Biochemist: Which surface of the target, a HIRAN domain-containing protein from Psychrosphaera, does this nanobody cover? Numbering runs sequentially along each chain, with no antibody scheme.

Target: MGTFFTKLVGVTHDCPNGTNRQRVIRKYVKAGQRVFLIREPENQFDPEAIAAWIVHKGFFKNTKYHIGYISSSISCDLSGEIDDGKRATAQVKNVTGGIGGQPFGVNIEVSTAFKK

Starting nanobody: EVQLLESGGGLVQAGDSLRLSCAASGRTSSIVDMGWFRQAPGKEREFVAAINWSSGSTYYADSVKGRFTISRDNAKNTVYLQMNSLKPEDTAIYYCAADDMSDPYYRGDEDFYTYWGQGTQVTVSS

Structural biologist: It covers a hydrophobic patch on the target's strands, formed by Phe36, Ile38 and Trp53 and bordered by basic residues such as Arg34, Lys57 and Lys64. Nearly all the contact comes from the binder's CDR3 loop. Every structure and binding effect here is computed rather than measured.

Biochemist: Is tryptophan in place of the binder's Asp111, in CDR3, a gain or a loss for binding?

Structural biologist: A large predicted loss. Asp111 forms salt bridges with target Arg34 and Lys57, and with tryptophan the binder has no reliable placement. Removing the charge and adding bulk probably both hurt. The starting design remains the incumbent, our best so far.

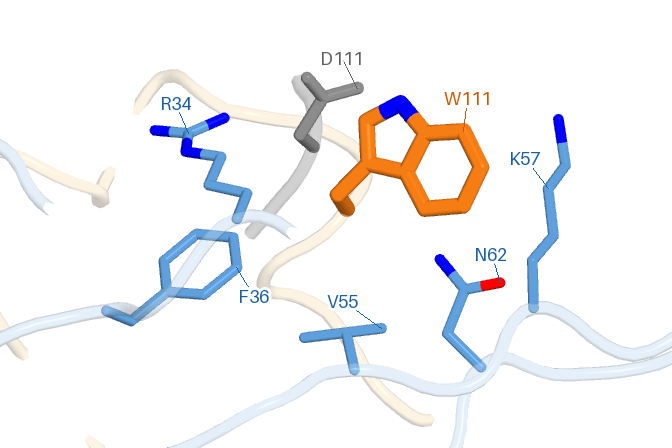
Tryptophan (orange) in place of binder Asp111 (gray), with target residues including Arg34, Phe36 and Lys57 in blue. Here and below, any dashes link polar atoms that lie close in one sampled model; some don't hold up in repeat predictions, and the text doesn't count them.

Biochemist: Would tyrosine in place of Met101, in the same loop, tighten or loosen the grip?

Structural biologist: Tighten it, by prediction, so this candidate becomes the incumbent. Methionine lies against target Ile38, Trp53 and Lys64. Tyrosine keeps Ile38 and Trp53, while binder Thr114 gains contact with target Lys61. A rigid aromatic ring may suit the patch better than a flexible chain.

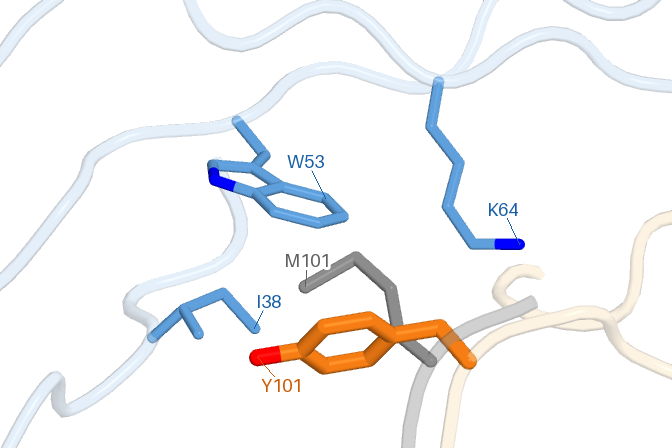
Tyrosine in place of binder Met101, with target Ile38, Trp53 and Lys64.

Biochemist: Does proline in place of CDR3's Asp103 sacrifice binding strength or improve it?

Structural biologist: Predicted strength is sacrificed. Aspartate only grazes target Ile38, and proline makes no lasting contact. Binder Tyr101 gains a backbone hydrogen bond to target Lys64 but leaves Trp53, and binder Tyr105 leaves target Arg87. Proline's constrained backbone may reshape the loop.

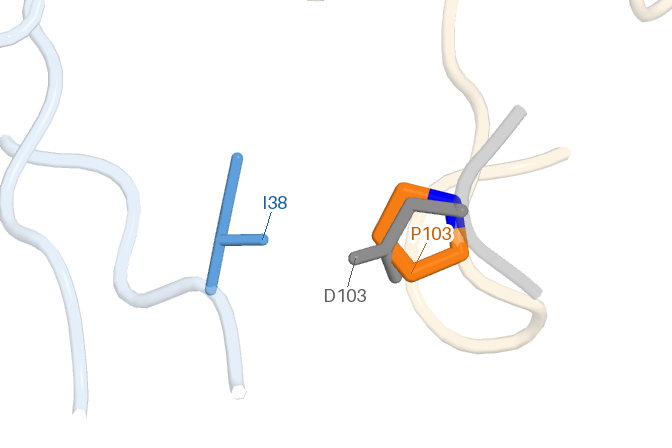
Proline in place of binder Asp103, with target Ile38.

Biochemist: Further along CDR3, is aspartate in place of Tyr106 a gain or a loss?

Structural biologist: A large computed loss. Tyr106 rests on target Phe36, Leu37 and Ile38 and hydrogen-bonds to the Leu37 backbone. With aspartate, no convincing complex emerges, plausibly because a short, charged group cannot cover that nonpolar surface.

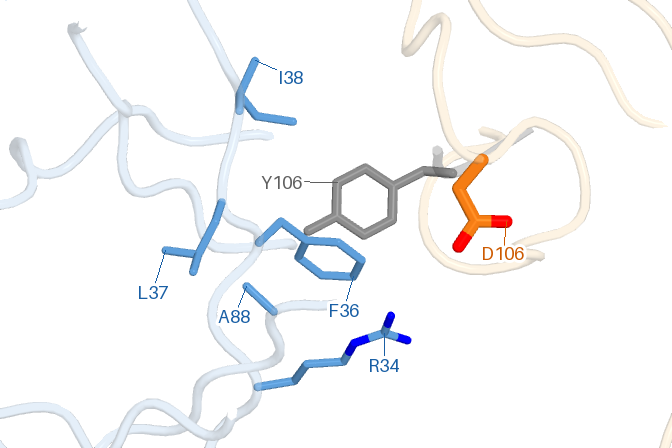
Aspartate in place of binder Tyr106, overlaid on the earlier pose, with target Phe36, Leu37 and Ile38.

Biochemist: Would tryptophan in place of Tyr106 tighten or loosen the hold?

Structural biologist: Loosen it, the prediction says. Tryptophan retains target Phe36, Ile38 and the backbone hydrogen bond, but no longer packs against Leu37. The larger ring seems a less exact fit.

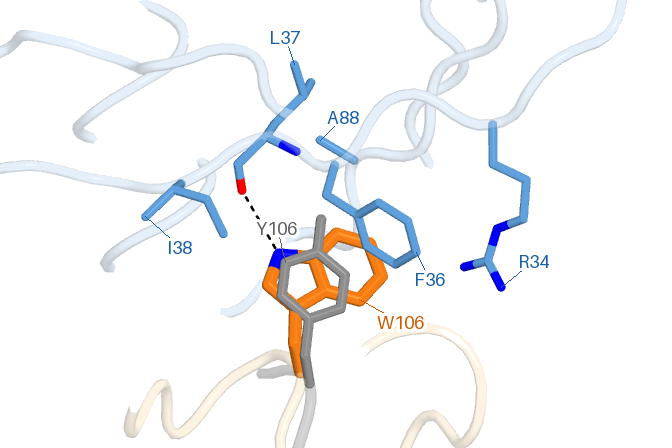
Tryptophan in place of binder Tyr106, with target Phe36, Leu37 and Ile38.

Biochemist: Does alanine in place of the binder's Tyr101 cost strength or add it?

Structural biologist: It costs a great deal of predicted strength. Tyrosine leans on target Ile38 and Trp53, whereas the alanine candidate cannot be placed with confidence. A methyl group is presumably too short to reach them.

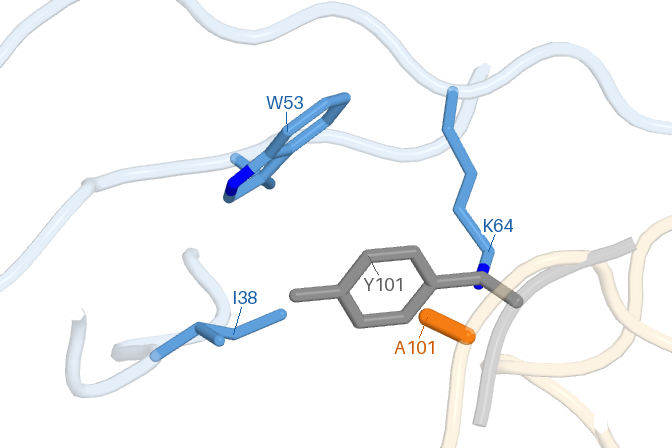
Alanine in place of binder Tyr101, with target Ile38, Trp53 and Lys64.

Biochemist: In your view, is asparagine in place of the neighbouring Asp100 a gain or a loss?

Structural biologist: A loss, as modelled. Asp100 forms a salt bridge with target Lys64, while asparagine holds no steady contact. Since they are similar in size, the charge is probably what matters.

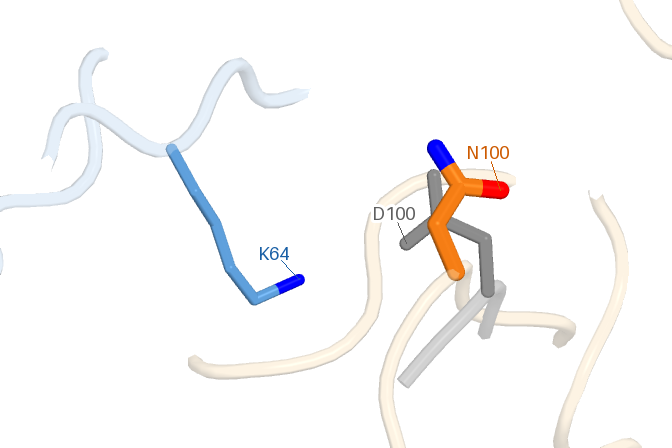
Asparagine in place of binder Asp100, with target Lys64.

Biochemist: Would proline in place of the binder's Tyr106 make the grip tighter or looser?

Structural biologist: Far looser, by prediction, with no dependable binding arrangement. Proline has neither the ring that covers target Phe36 and Ile38 nor a donor for the Leu37 backbone, and it may also distort the loop.

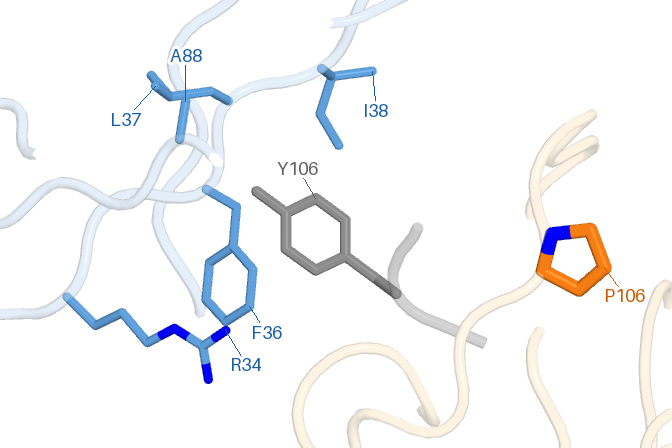
Proline in place of binder Tyr106, overlaid on the earlier pose, with target Phe36, Leu37 and Ile38.

Biochemist: What does serine in place of Tyr113, late in CDR3, do to binding strength?

Structural biologist: Computed strength falls sharply, and the binder's position becomes uncertain. Tyr113 hydrogen-bonds to target Asn62 through its backbone, which serine could also do, so the contacts don't explain this.

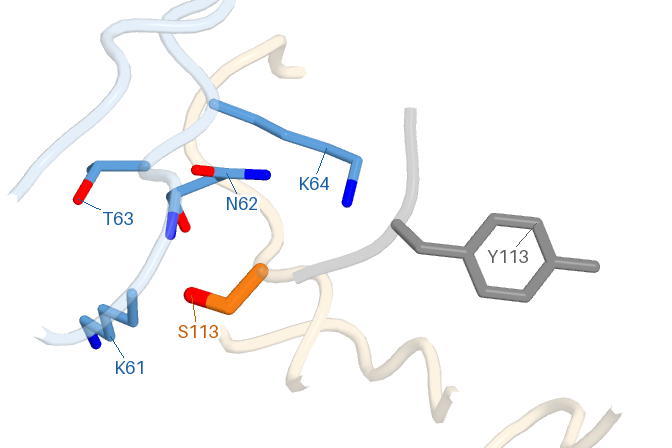
Serine in place of binder Tyr113, overlaid on the earlier pose, with target Lys61, Asn62 and Lys64.

Biochemist: Is glycine in place of the binder's Tyr106 a gain or a loss?

Structural biologist: A large predicted loss, leaving no well-defined complex. Glycine has no side chain to cover target Phe36, Leu37 and Ile38 or bond to their strand, and its flexibility may add to the cost.

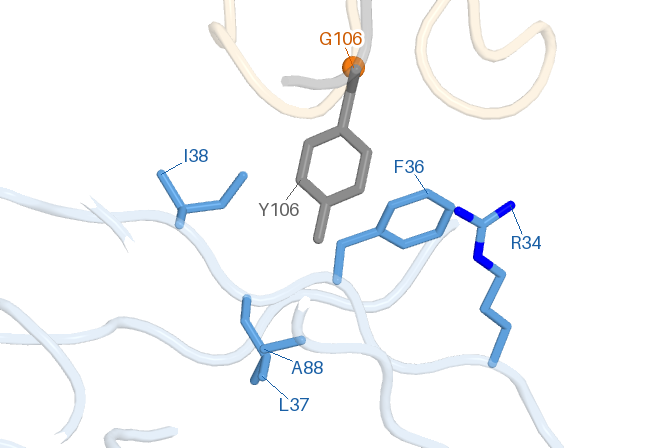
Glycine in place of binder Tyr106, overlaid on the earlier pose, with target Phe36, Leu37 and Ile38.

Biochemist: Would phenylalanine in place of the binder's Tyr101 tighten or loosen the grip?

Structural biologist: It is expected to loosen it. Tyrosine touches target Ile38 and Trp53, while phenylalanine touches Ile38 and Lys64. Only the hydroxyl differs, so it may help seat the ring against Trp53.

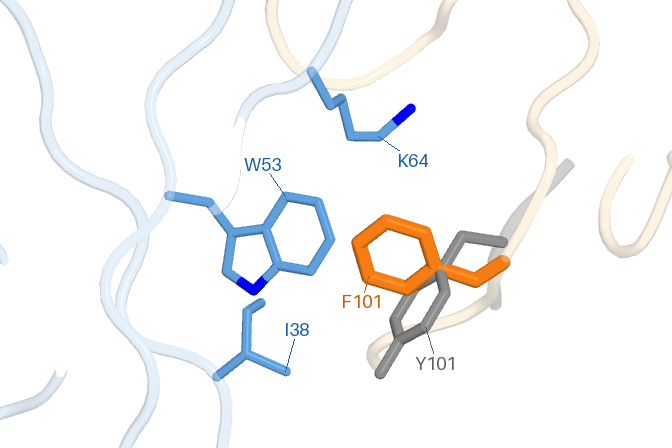
Phenylalanine in place of binder Tyr101, with target Ile38, Trp53 and Lys64.

Biochemist: Does glycine in place of the binder's Asp111 improve strength or sacrifice it?

Structural biologist: Modelled strength is sacrificed. The salt bridges to target Arg34 and Lys57 disappear, and glycine merely brushes Phe36 and Val55. The setback is milder than with tryptophan, suggesting that lost charge hurts and bulk compounds it.

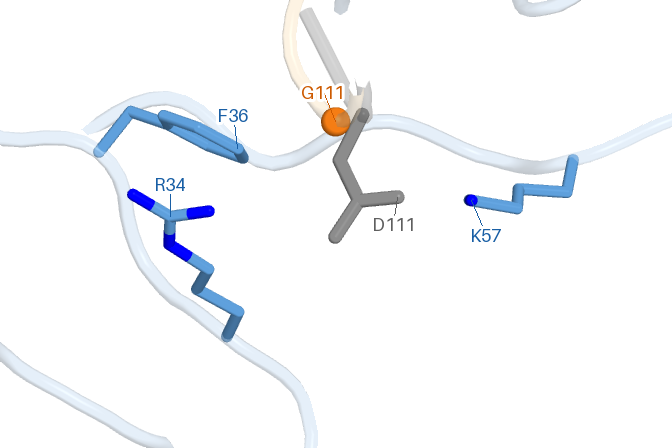
Glycine in place of binder Asp111, with target Arg34, Phe36 and Lys57.

Biochemist: Next door in CDR3, is valine in place of Phe112 a gain or a loss?

Structural biologist: A heavy loss, as computed. Phe112 spans target Phe36, Ile38, Trp53 and Lys64, and its backbone hydrogen-bonds to Lys64. Valine yields no trustworthy placement, probably because it is too small to fill the centre of the patch.

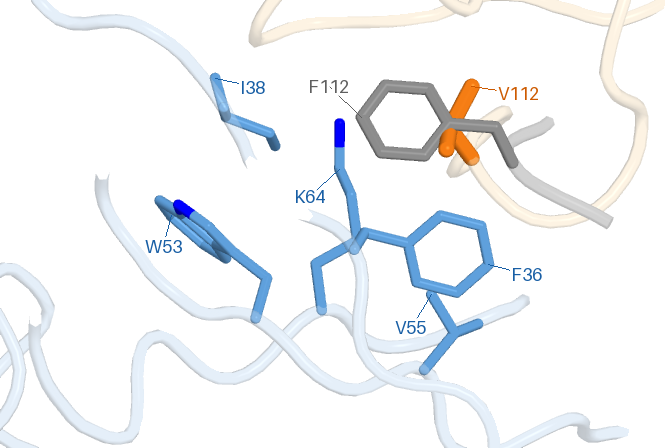
Valine in place of binder Phe112, with target Phe36, Ile38, Trp53 and Lys64.

Biochemist: Would tryptophan in place of Phe112 tighten or loosen the hold?

Structural biologist: Tighten it, by prediction, and it joins Tyr101 in the incumbent. Tryptophan keeps phenylalanine's contacts and also reaches target Val55, while binder Tyr101 trades packing on target Ile38 for Lys64. The broader ring seems to fill the patch more completely.

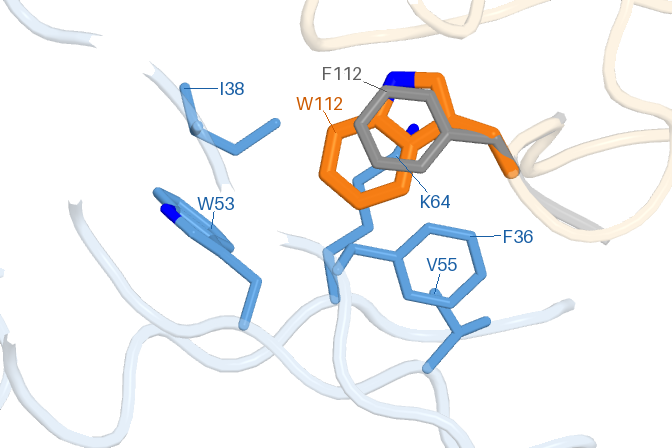
Tryptophan in place of binder Phe112, with target Phe36, Ile38, Trp53 and Val55.

Biochemist: Does leucine in place of the binder's Tyr106 give up strength or add it?

Structural biologist: It gives up predicted strength. Leucine keeps only target Phe36 and has no hydrogen bond to Leu37. Binder Tyr101 also loses its packing on target Trp53 and Lys64, and binder Asp103 on target Ile38. Hydrophobicity alone appears insufficient here.

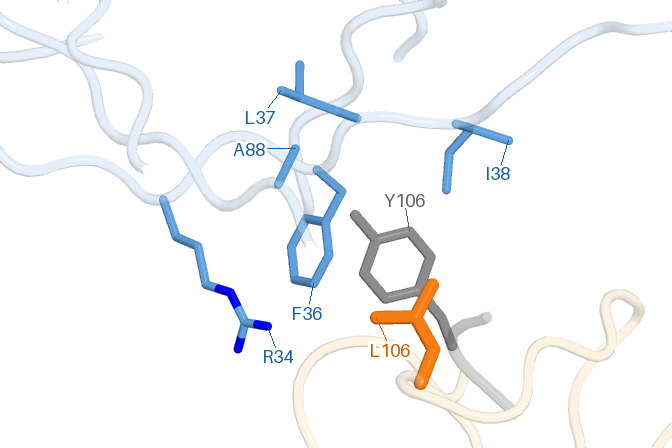
Leucine in place of binder Tyr106, with target Phe36, Leu37 and Ile38.

Biochemist: And is histidine in place of Tyr106 a gain or a loss?

Structural biologist: A modelled loss. Histidine meets target Phe36 but drops Leu37, Ile38 and the hydrogen bond. Its smaller, more polar ring probably lacks tyrosine's reach.

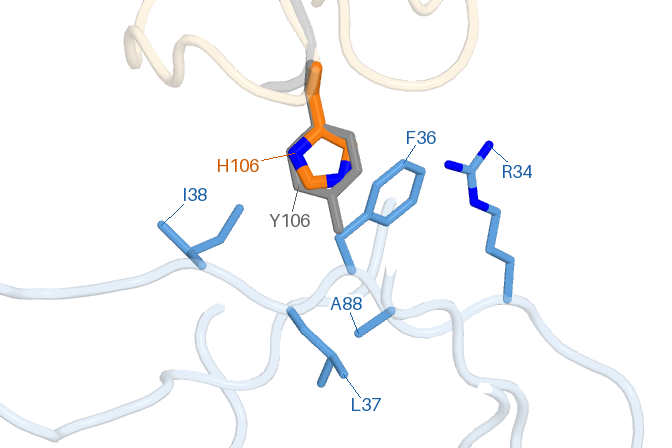
Histidine in place of binder Tyr106, with target Phe36, Leu37 and Ile38.

Biochemist: Would tryptophan in place of the binder's Tyr113 tighten or loosen the grip?

Structural biologist: It is predicted to tighten it, making this candidate the incumbent. The backbone hydrogen bond to target Asn62 is unchanged, so the contacts offer no reason. Given the serine result, a large aromatic group may support the loop's own shape.

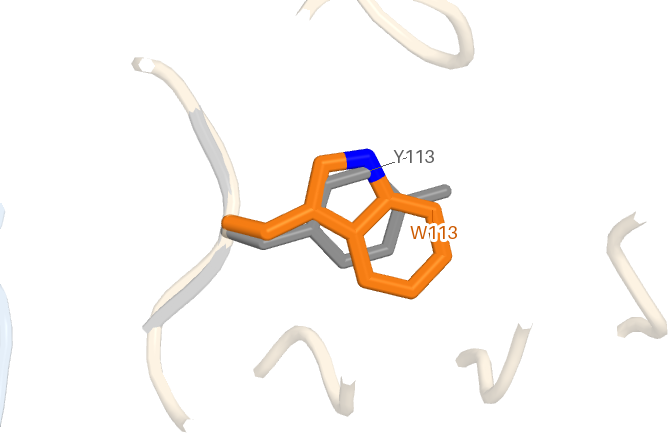
Tryptophan in place of binder Tyr113, with no target residue near enough to be drawn.

Biochemist: With Trp113 present, what does histidine in place of Tyr106 do to binding strength?

Structural biologist: Computed strength drops again. Histidine still touches only target Phe36, losing tyrosine's hold on Leu37 and Ile38. Trp113 apparently does not compensate.

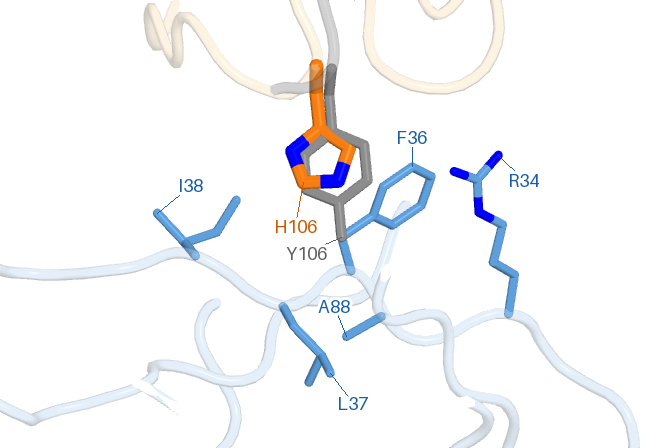
Histidine in place of binder Tyr106, with target Arg34, Phe36, Leu37 and Ile38.

Biochemist: Which design is best overall?

Structural biologist: The one with tyrosine in place of Met101 and tryptophan in place of both Phe112 and Tyr113. Its predicted binding is far better than the starting design's, and its interface is modelled with confidence.

Its sequence is: EVQLLESGGGLVQAGDSLRLSCAASGRTSSIVDMGWFRQAPGKEREFVAAINWSSGSTYYADSVKGRFTISRDNAKNTVYLQMNSLKPEDTAIYYCAADDYSDPYYRGDEDWWTYWGQGTQVTVSS

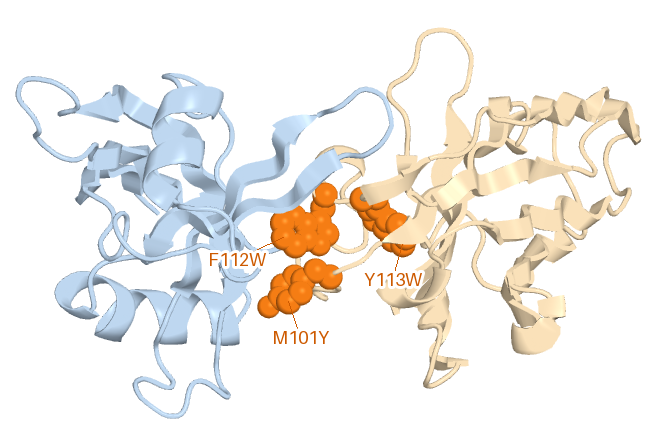
The final complex, with the target pale blue, the binder pale orange, and binder Tyr101, Trp112 and Trp113 as orange spheres.

Biochemist: So what does this target want from a binder?

Structural biologist: The predictions favor an aromatic CDR3 core with acidic edges. Binder position 112 does best with tryptophan, spread over target Phe36, Ile38, Trp53 and Val55. Tyrosine suits binder position 101, against target Trp53, and position 106, where it both packs and bonds to the target's Leu37 backbone. Binder position 113 prefers tryptophan, perhaps indirectly. Aspartates belong at binder position 100, facing target Lys64, and 111, facing target Arg34 and Lys57.

The predictions argue against neutralizing those aspartates, shrinking the aromatic residues or putting proline at 103. They also favor fit over sheer size: at 106, every replacement tried falls short of tyrosine, including the larger tryptophan.